Target, the bacterial thiamin/hydroxymethyl pyrimidine-binding YkoF putative domain-containing protein: MISCQVALYPLATKEFDQVIVEALDAVKPLKEEGLTIEVGSMSTIFKGPDDLVWKAVRLLFDTAKQNGQQIVLNTQISNECGCDL

Starting antibody Fv: VH: EVQLVESGGGLVQPGGSLRLSCAASGFEIVFFFMNWVRQAPGKGLEWVGEIFLLMPGITTHYAESVKGRFTISRDDSKNSLYLQMNSLKTEDTAVYYCARLNQYITPYYTEEERKDPWGQGTTVTVSS VL: DIVMTQTPLSLSVTPGQPASISCKSSQSLLSSYGKNRLNWVLQKPGQSPQRLIYEASNRDSGVPDRFSGSGSGTDFTLKISRVEAEDVGVYYCMQVYDLYTFGQGTKLEIK

Structure prediction before any mutation:
């Protein structure tokens, strides 16, 4: 079980909301596989099994950069999950 | 079944304050654009504001007519949306609707997620 | 700010006859992804609004196929091929390209 805080920053676009919505929605089905997505006022945190969290981060990045969209994905990863299993 | 239920409307004097609530069920509000829309008596629909996750955190936007006076917030543990209305004016008299309004529908949305559910509304009357 | 202009503002139709509502935006609603961010919303008497059409031309589930949306960019049309009594209400176009803006509404009545 690991946690990953994510921050996704679309660059040079007026349609940044669409980029974020599409990227987040691509990850959302992983909740059926055991991914937890926790959202605070200033944070979004993926929690779950190691491979699943890494898959979620990769999917977020790959989806957000499609069609030549330039992005920054900032991550902070810990093996101290803080999970309520 | 998806539901949005507004509450907290009432009669208030000009310059007063009121807090509206919207309880959501059947979906998690954190993943969607959540909105307040109002309708003055005998008038059309007017968008009031939105709250949305703009990763890493939460972003709000407001109509110019309410900016600085109204604040949208949410409590994810209660799956609830709020509208704090301050410095109320008679022109703020309206039915206030809570709505999930999609700007973009992804290929991964379910049939339910593609919909734009609205609540039944709560009435705010601002008068002397 | 995007301005949405509907015509006509009122429409009285004999049952079984077609109806057409025009909506114009002050700027293009076509996204860089090729989607027109324009919805059609109906508010029946005494009810909350409900979306009929999204992305200019896609009917929501449960919306009869006599409703159709068309147009792109700045000019959009909602058509009802055969108006029925249950279609009475106020029709709004709504842009969702830059925040949200409603048109003025078109009141549909049965003659």
């Amino acid at each position: 079980m690991i946690s990953c805080q994510v921050a996704l920053y679309p660059l040079a676009t007026k349609e940044f909301d669409q980029v974020i919505v599409e990227a987040l929605d691509a990850v959302k089905p992983l909740k059926e596989e055991g991914l937890t997505i926790e959202v605070g006022s200033m944070s979004t945190i993926f929690k779950g099994p190691d491979d699943l969290v890494w898959k979620a981060v990769r999917l977020l990045f790959d989806t957000a950069k499609q069609n030549g969209q330039q992005i920054v994905l900032n991550t902070q990863i810990s093996n101290e999950c803080g999970c309520d299993l | 079944e998806v539901q949005l239920v507004e509450s907290g409307g009432g009669l208030v004097q000009p310059g007063g304050s009121l807090r509206l609530s919207c309880a959501a069920s059947g979906f998690e509000i954190v993943f969607f654009f959540m909105n307040w829309v109002r309708q003055a008596p005998g008038k059309g629909l007017e968008w009031v504001g939105e709250i949305f996750l703009l990763m890493p955190g939460i972003t709000t936007h407001y109509a110019e007519s309410v900016k600085g006076r109204f604040t949208i917030s949410r409590d994810d543990s209660k799956n609830s949306l709020y509208l704090q209305m301050n410095s109320l004016k008679t022109e703020d008299t309206a039915v206030y609707y809570c709505a999930r309004l999609n700007q973009y529908i992804t290929p991964y949305y379910t049939e339910e997620e593609r919909k734009d559910p609205w609540g039944q509304g709560t009435t705010v009357t601002v008068s002397s | 700010d995007i301005v949405m202009t509907q015509t006509p503002l009122s429409l009285s139709v004999t049952p079984g006859q077609p109806a057409s509502i025009s909506c114009k935006s002050s700027q293009s609603l076509l996204s860089s992804y090729g989607k027109n961010r324009l919805n059609w919303v109906l508010q029946k008497p005494g009810q909350s609004p409900q979306r009929l059409i999204y992305e200019a031309s896609n009917r929501d589930s449960g919306v009869p196929d006599r409703f159709s949306g068309s147009g792109s960019g700045t000019d959009f049309t909602l058509k009802i091929s055969r108006v029925e009594a249950e279609d009475v209400g106020v029709y709004y176009c709504m842009q969702v390209y830059d925040l949200y803006t409603f048109g003025q509404g078109t009141k549909l009545e049965i003659k």

The site comprised a helical face of the target, from Asp17 to Lys31, and neighbouring strands and loops. CDR-H1 and CDR-H2 covered a hydrophobic patch that included target Leu8, Ile20, Leu24, Ile37 and Val39, while CDR-H3 and CDR-L1 met a largely acidic stretch from Glu15 to Asp25.

Antibody residues are marked heavy or light, and numbering is sequential along each chain. All structures and binding effects were computed rather than measured. Each candidate added one substitution to the incumbent, the best design up to that point.

## Candidate 1: heavy P56N

Heavy P56N gave parity in predicted affinity. In CDR-H2, the proline had rested against target Ala7 and Tyr9, with its backbone hydrogen-bonded to Ser43 and Thr44. Asparagine kept the packing but exchanged those bonds for one to the backbone of target Leu8, while the heavy Met55 backbone bonded to target Thr44. The new bonds may have offset the losses. The starting design remained the incumbent.

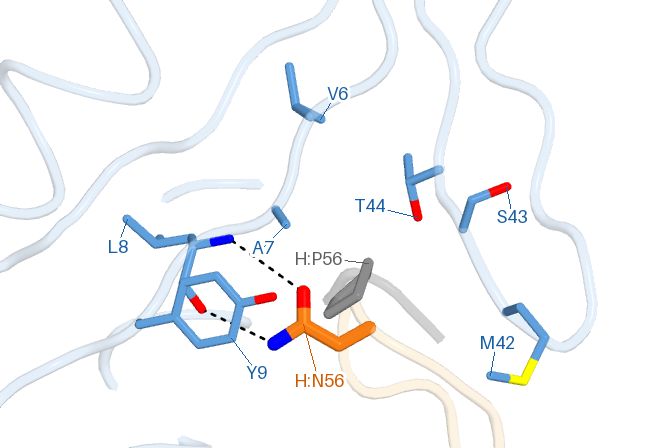
Heavy P56N, with the old side chain in gray, the new in orange, and target residues including Leu8, Ser43 and Thr44 in blue. These views use one predicted model apiece and draw its polar contacts as dashes; only those that persist from model to model count as bonds in the text.

## Candidate 2: heavy G57L

When heavy G57L was introduced, predicted binding weakened. This CDR-H2 glycine had only grazed the target loop from Gly40 to Ser43. The variant could not be placed reliably and was dropped. Leucine may have crowded the loop or disfavored a backbone shape accessible to glycine.

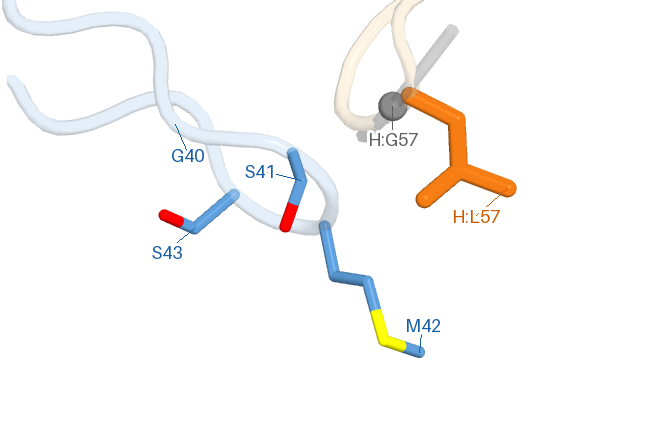
Heavy G57L beside target Gly40, Ser41, Met42 and Ser43.

## Candidate 3: heavy M55L

With heavy M55L, modelled binding improved. The CDR-H2 methionine had occupied a mostly hydrophobic pocket formed by target Leu8, Leu24, Thr44 and Leu60. Leucine gave up Leu24, kept the others and reached Val6 and Ile20, suggesting that a branched, less flexible side chain fitted better. Elsewhere, heavy Tyr104 shifted its hydrogen bonding from target Glu22 to the backbone of Asp17 and Gln18. The substitution was carried forward.

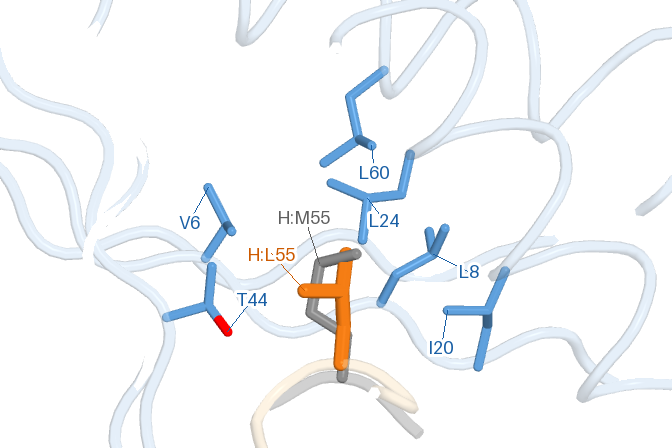
Heavy M55L among target Val6, Leu8, Ile20, Leu24, Thr44 and Leu60.

## Candidate 4: heavy F52R

Adding heavy F52R was predicted to make little difference. In the incumbent, this CDR-H2 phenylalanine had no persistent target contact, whereas arginine formed a salt bridge with target Asp17. However, target Glu15 lost a hydrogen bond from light Ser32 and a salt bridge with light Arg37, which may have cancelled any benefit. The incumbent was retained.

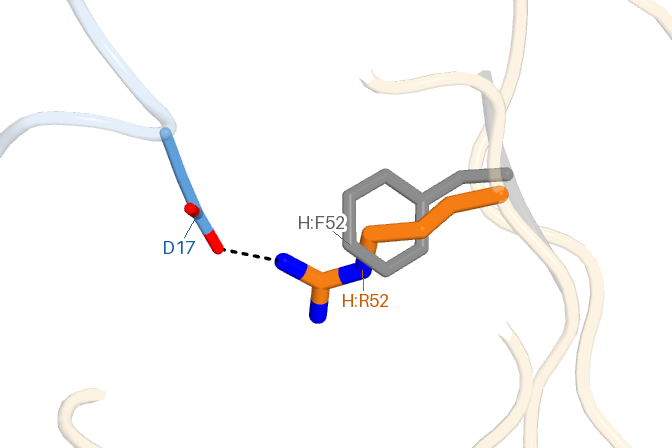
Heavy F52R with target Asp17.

## Candidate 5: heavy F31Q

Heavy F31Q was a large downgrade to predicted binding. The CDR-H1 phenylalanine had lain against target Leu24, Lys28, Lys31 and Ile37, where aliphatic side chains and lysine stems offered a nonpolar surface. A polar amide probably suited that surface poorly, although the variant yielded no dependable binding geometry to confirm this. It was discarded.

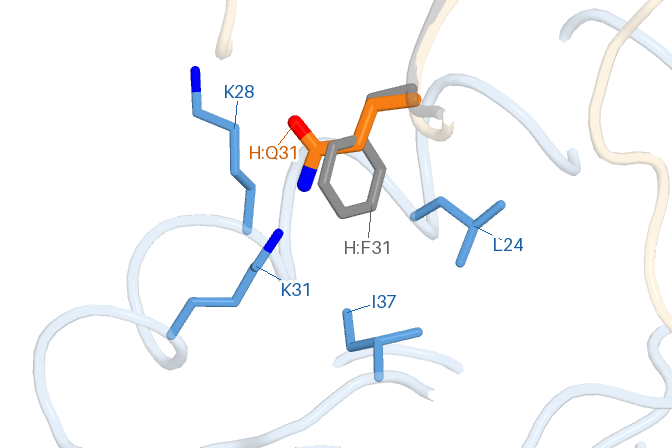
Heavy F31Q with target Leu24, Lys28, Lys31 and Ile37.

## Candidate 6: heavy Y109L

Heavy Y109L, within CDR-H3, favored binding in the model. Both tyrosine and leucine packed against target Asp25. Meanwhile, heavy Tyr104 traded its bonds to the target backbone for packing and a hydrogen bond with Asp17, and heavy Phe31 lost contact with target Leu24. These mixed changes did not clearly explain the gain. The candidate became the incumbent.

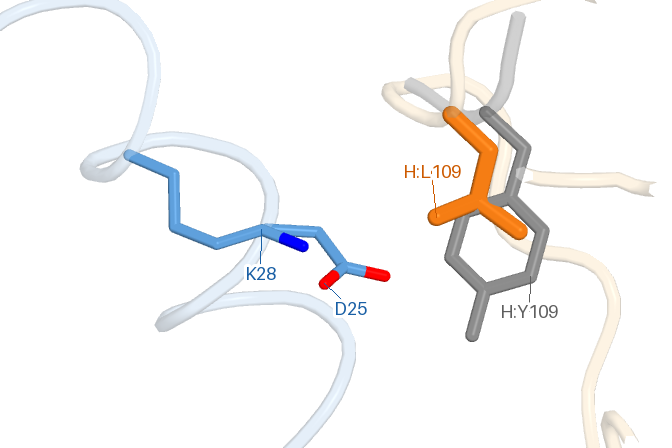
Heavy Y109L near target Asp25 and Lys28.

## Candidate 7: light S32Y

The light S32Y variant matched the incumbent in predicted affinity. The CDR-L1 serine had only brushed target Glu15 in the incumbent, whereas tyrosine packed against it and hydrogen-bonded to it through its own backbone. Heavy Leu54 lost contact with target Phe16. The added contacts apparently brought no net benefit, and serine was kept.

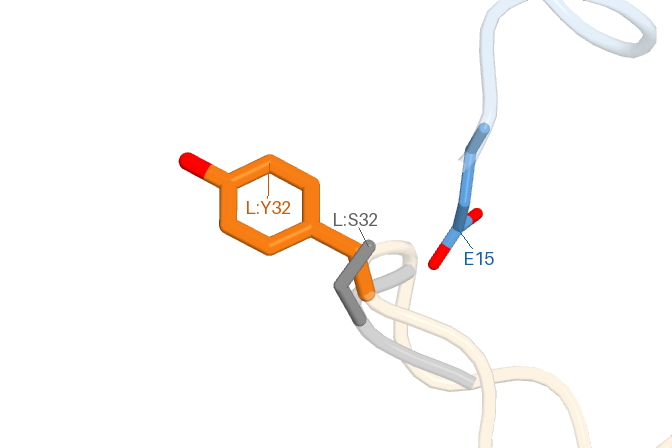
Light S32Y with target Glu15.

## Candidate 8: heavy F31L

When heavy F31L was introduced, computed binding was essentially unchanged. Leucine preserved the packing against target Lys28 and Ile37, lost Lys31, and bonded through its backbone to Lys28. Among other shifts, heavy Phe32 reached target Lys28 and heavy Ile58 stopped packing against target Ser41. Taken with the glutamine result, this suggested that heavy position 31 needed hydrophobicity more than an aromatic ring. Phenylalanine stayed.

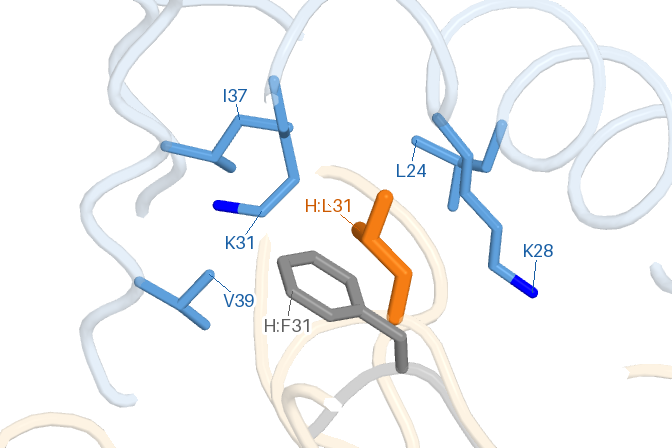
Heavy F31L with target Leu24, Lys28, Lys31, Ile37 and Val39.

## Candidate 9: light Y33R

With light Y33R, predicted binding held steady. The CDR-L1 tyrosine had contacted target Glu15 and Gln18, while arginine kept Gln18 and formed a salt bridge with Glu22. That ion pair may only have repaid the lost packing and the cost of removing water from the charges. The substitution was not adopted.

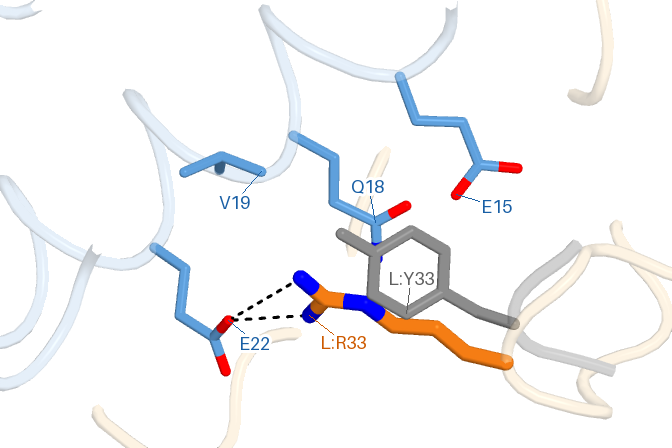
Light Y33R with target Glu15, Gln18, Val19 and Glu22.

## Candidate 10: heavy F52G

Adding heavy F52G was predicted to tighten binding. Neither residue made lasting contact with the target, so the effect was presumably indirect. Heavy Phe31 gained a backbone hydrogen bond to target Lys28, and heavy Thr106 packed against target Asp25, although contacts with target Phe16 and Val21 were lost. Since the similarly bulky arginine had been neutral, extra room or backbone freedom may have let the loops settle. Glycine was carried forward.

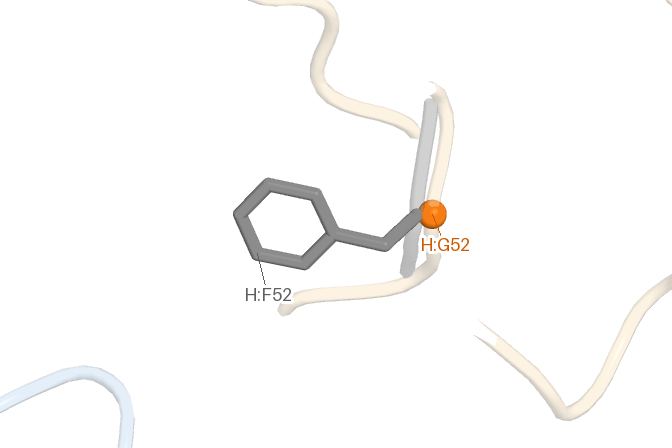
Heavy F52G, with no target residue near enough to be drawn.

## Candidate 11: heavy Q103R

Heavy Q103R was a neutral substitution for modelled binding. The CDR-H3 glutamine had not consistently engaged the target, and arginine added a salt bridge to target Asp17. Heavy Phe33 regained target Val21, but heavy Phe31 lost its bond to target Lys28. As at heavy position 52, pairing a charge with Asp17 gave no net advantage, and the incumbent stood.

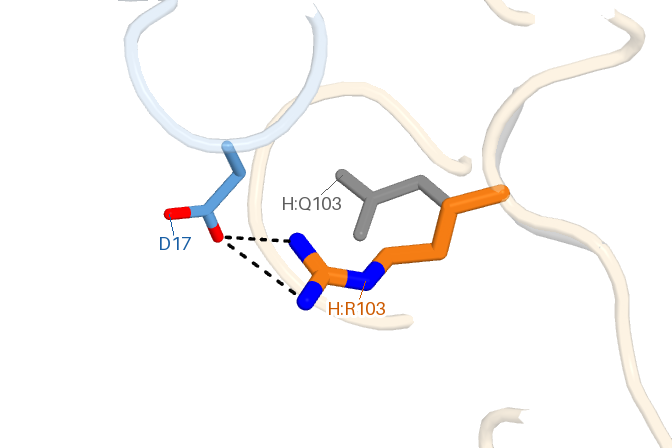
Heavy Q103R with target Asp17.

## Candidate 12: light Y97H

Light Y97H, within CDR-L3, had a neutral influence on predicted binding. Both rings made only glancing contact with target Glu15, consistent with a peripheral position. A salt bridge appeared between light Arg37 and that glutamate without evident benefit. Tyrosine was retained.

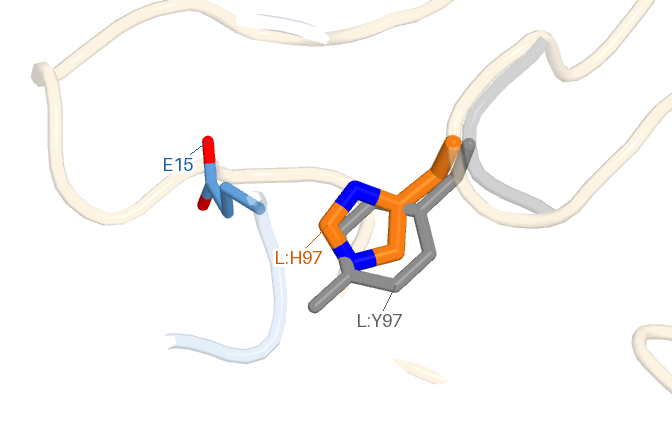
Light Y97H with target Glu15.

## Candidate 13: heavy P56L

Heavy P56L gave a large loss of predicted affinity. Leucine kept contact with target Ala7 and added Tyr9, but proline's backbone hydrogen bonds to Ser43 and Thr44 disappeared. Asparagine had lost the same bonds in an earlier incumbent but gained substitutes. Leucine gained none, which probably accounted for the difference. The candidate was rejected.

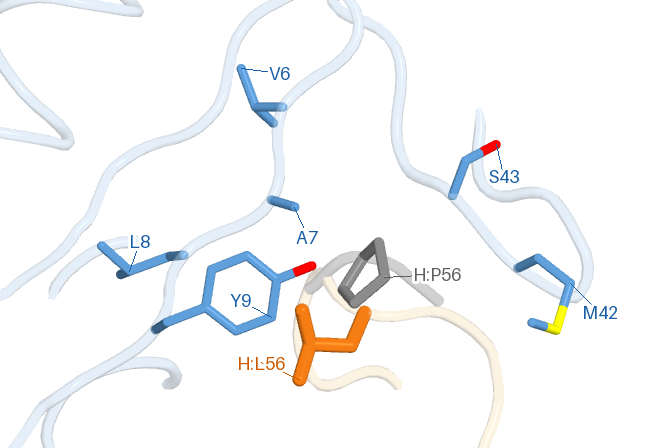
Heavy P56L with target residues including Ala7, Leu8, Tyr9 and Ser43.

## Candidate 14: heavy Q103K

When heavy Q103K was introduced, expected binding stayed about the same. Where glutamine had lacked a stable contact, lysine just skimmed target Asp17. Target Lys28 gained a salt bridge with heavy Glu113 and lost its hydrogen bond with heavy Phe31. Like arginine, lysine was tolerated but not adopted.

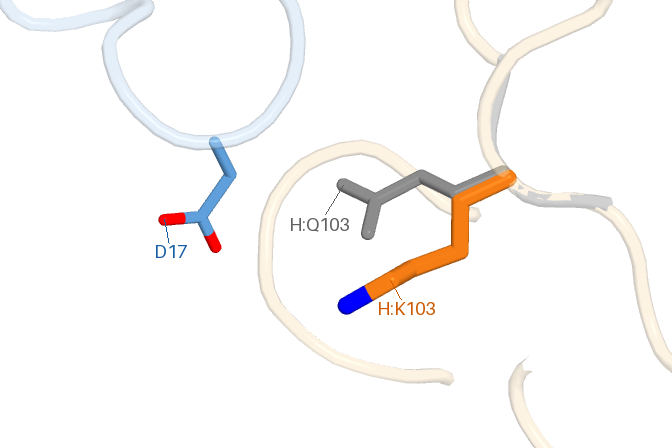
Heavy Q103K with target Asp17.

## Candidate 15: heavy Q103Y

With heavy Q103Y, predicted binding weakened. Neither glutamine nor tyrosine held a target contact, but heavy Thr106 and Leu109 both lost their packing against target Asp25. Because flexible glutamine, arginine and lysine were all accommodated, the rigid ring may have disturbed CDR-H3. Glutamine was kept.

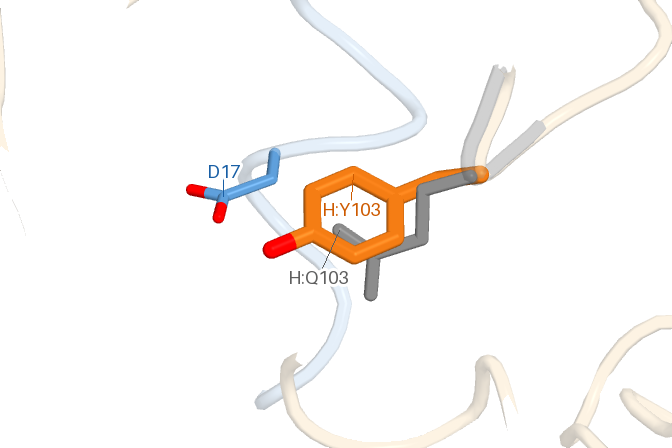
Heavy Q103Y with target Asp17.

## Final design and target preferences

The best design combined heavy F52G+M55L+Y109L: VH: EVQLVESGGGLVQPGGSLRLSCAASGFEIVFFFMNWVRQAPGKGLEWVGEIGLLLPGITTHYAESVKGRFTISRDDSKNSLYLQMNSLKTEDTAVYYCARLNQYITPYLTEEERKDPWGQGTTVTVSS VL: DIVMTQTPLSLSVTPGQPASISCKSSQSLLSSYGKNRLNWVLQKPGQSPQRLIYEASNRDSGVPDRFSGSGSGTDFTLKISRVEAEDVGVYYCMQVYDLYTFGQGTKLEIK

It was predicted to bind far better than the starting Fv, with moderate confidence in the modelled interface.

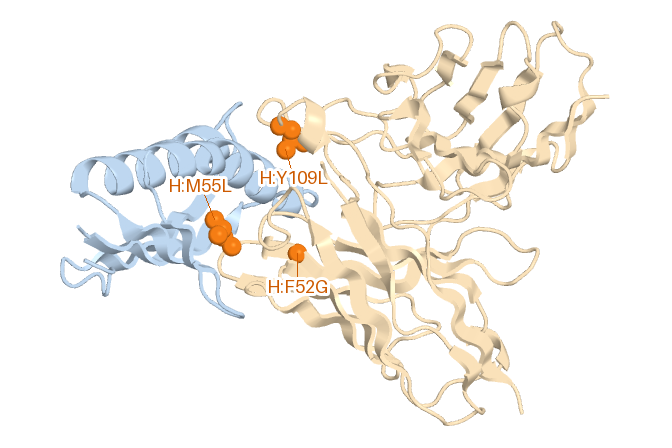
The final complex, with the target in pale blue, the antibody in pale orange, and side chains that differ from the start as orange spheres.

The predictions favored hydrophobic anchoring supported by backbone hydrogen bonds. Leucine was preferred to methionine at heavy 55, in the pocket lined by target Val6, Leu8, Ile20, Leu24 and Leu60. Heavy Pro56 and Ile58 paired with the target backbone at Ser41, Ser43 and Thr44, and heavy 31 called for a nonpolar side chain, phenylalanine or leucine, against target Lys28 and Ile37. Heavy Tyr104, Thr106 and Tyr108 covered the acidic helix face, with leucine preferred to tyrosine at heavy 109. Glycine was the best residue tried at heavy 52 and 57.

The predictions disfavored polar glutamine at heavy 31, leucine at heavy 56 or 57, and tyrosine in place of a flexible polar side chain at heavy 103. New salt bridges to target Asp17 or Glu22 were tolerated but brought no predicted gain, so the models favored refining the hydrophobic fit and preserving hydrogen bonds to the target backbone over adding positive charge.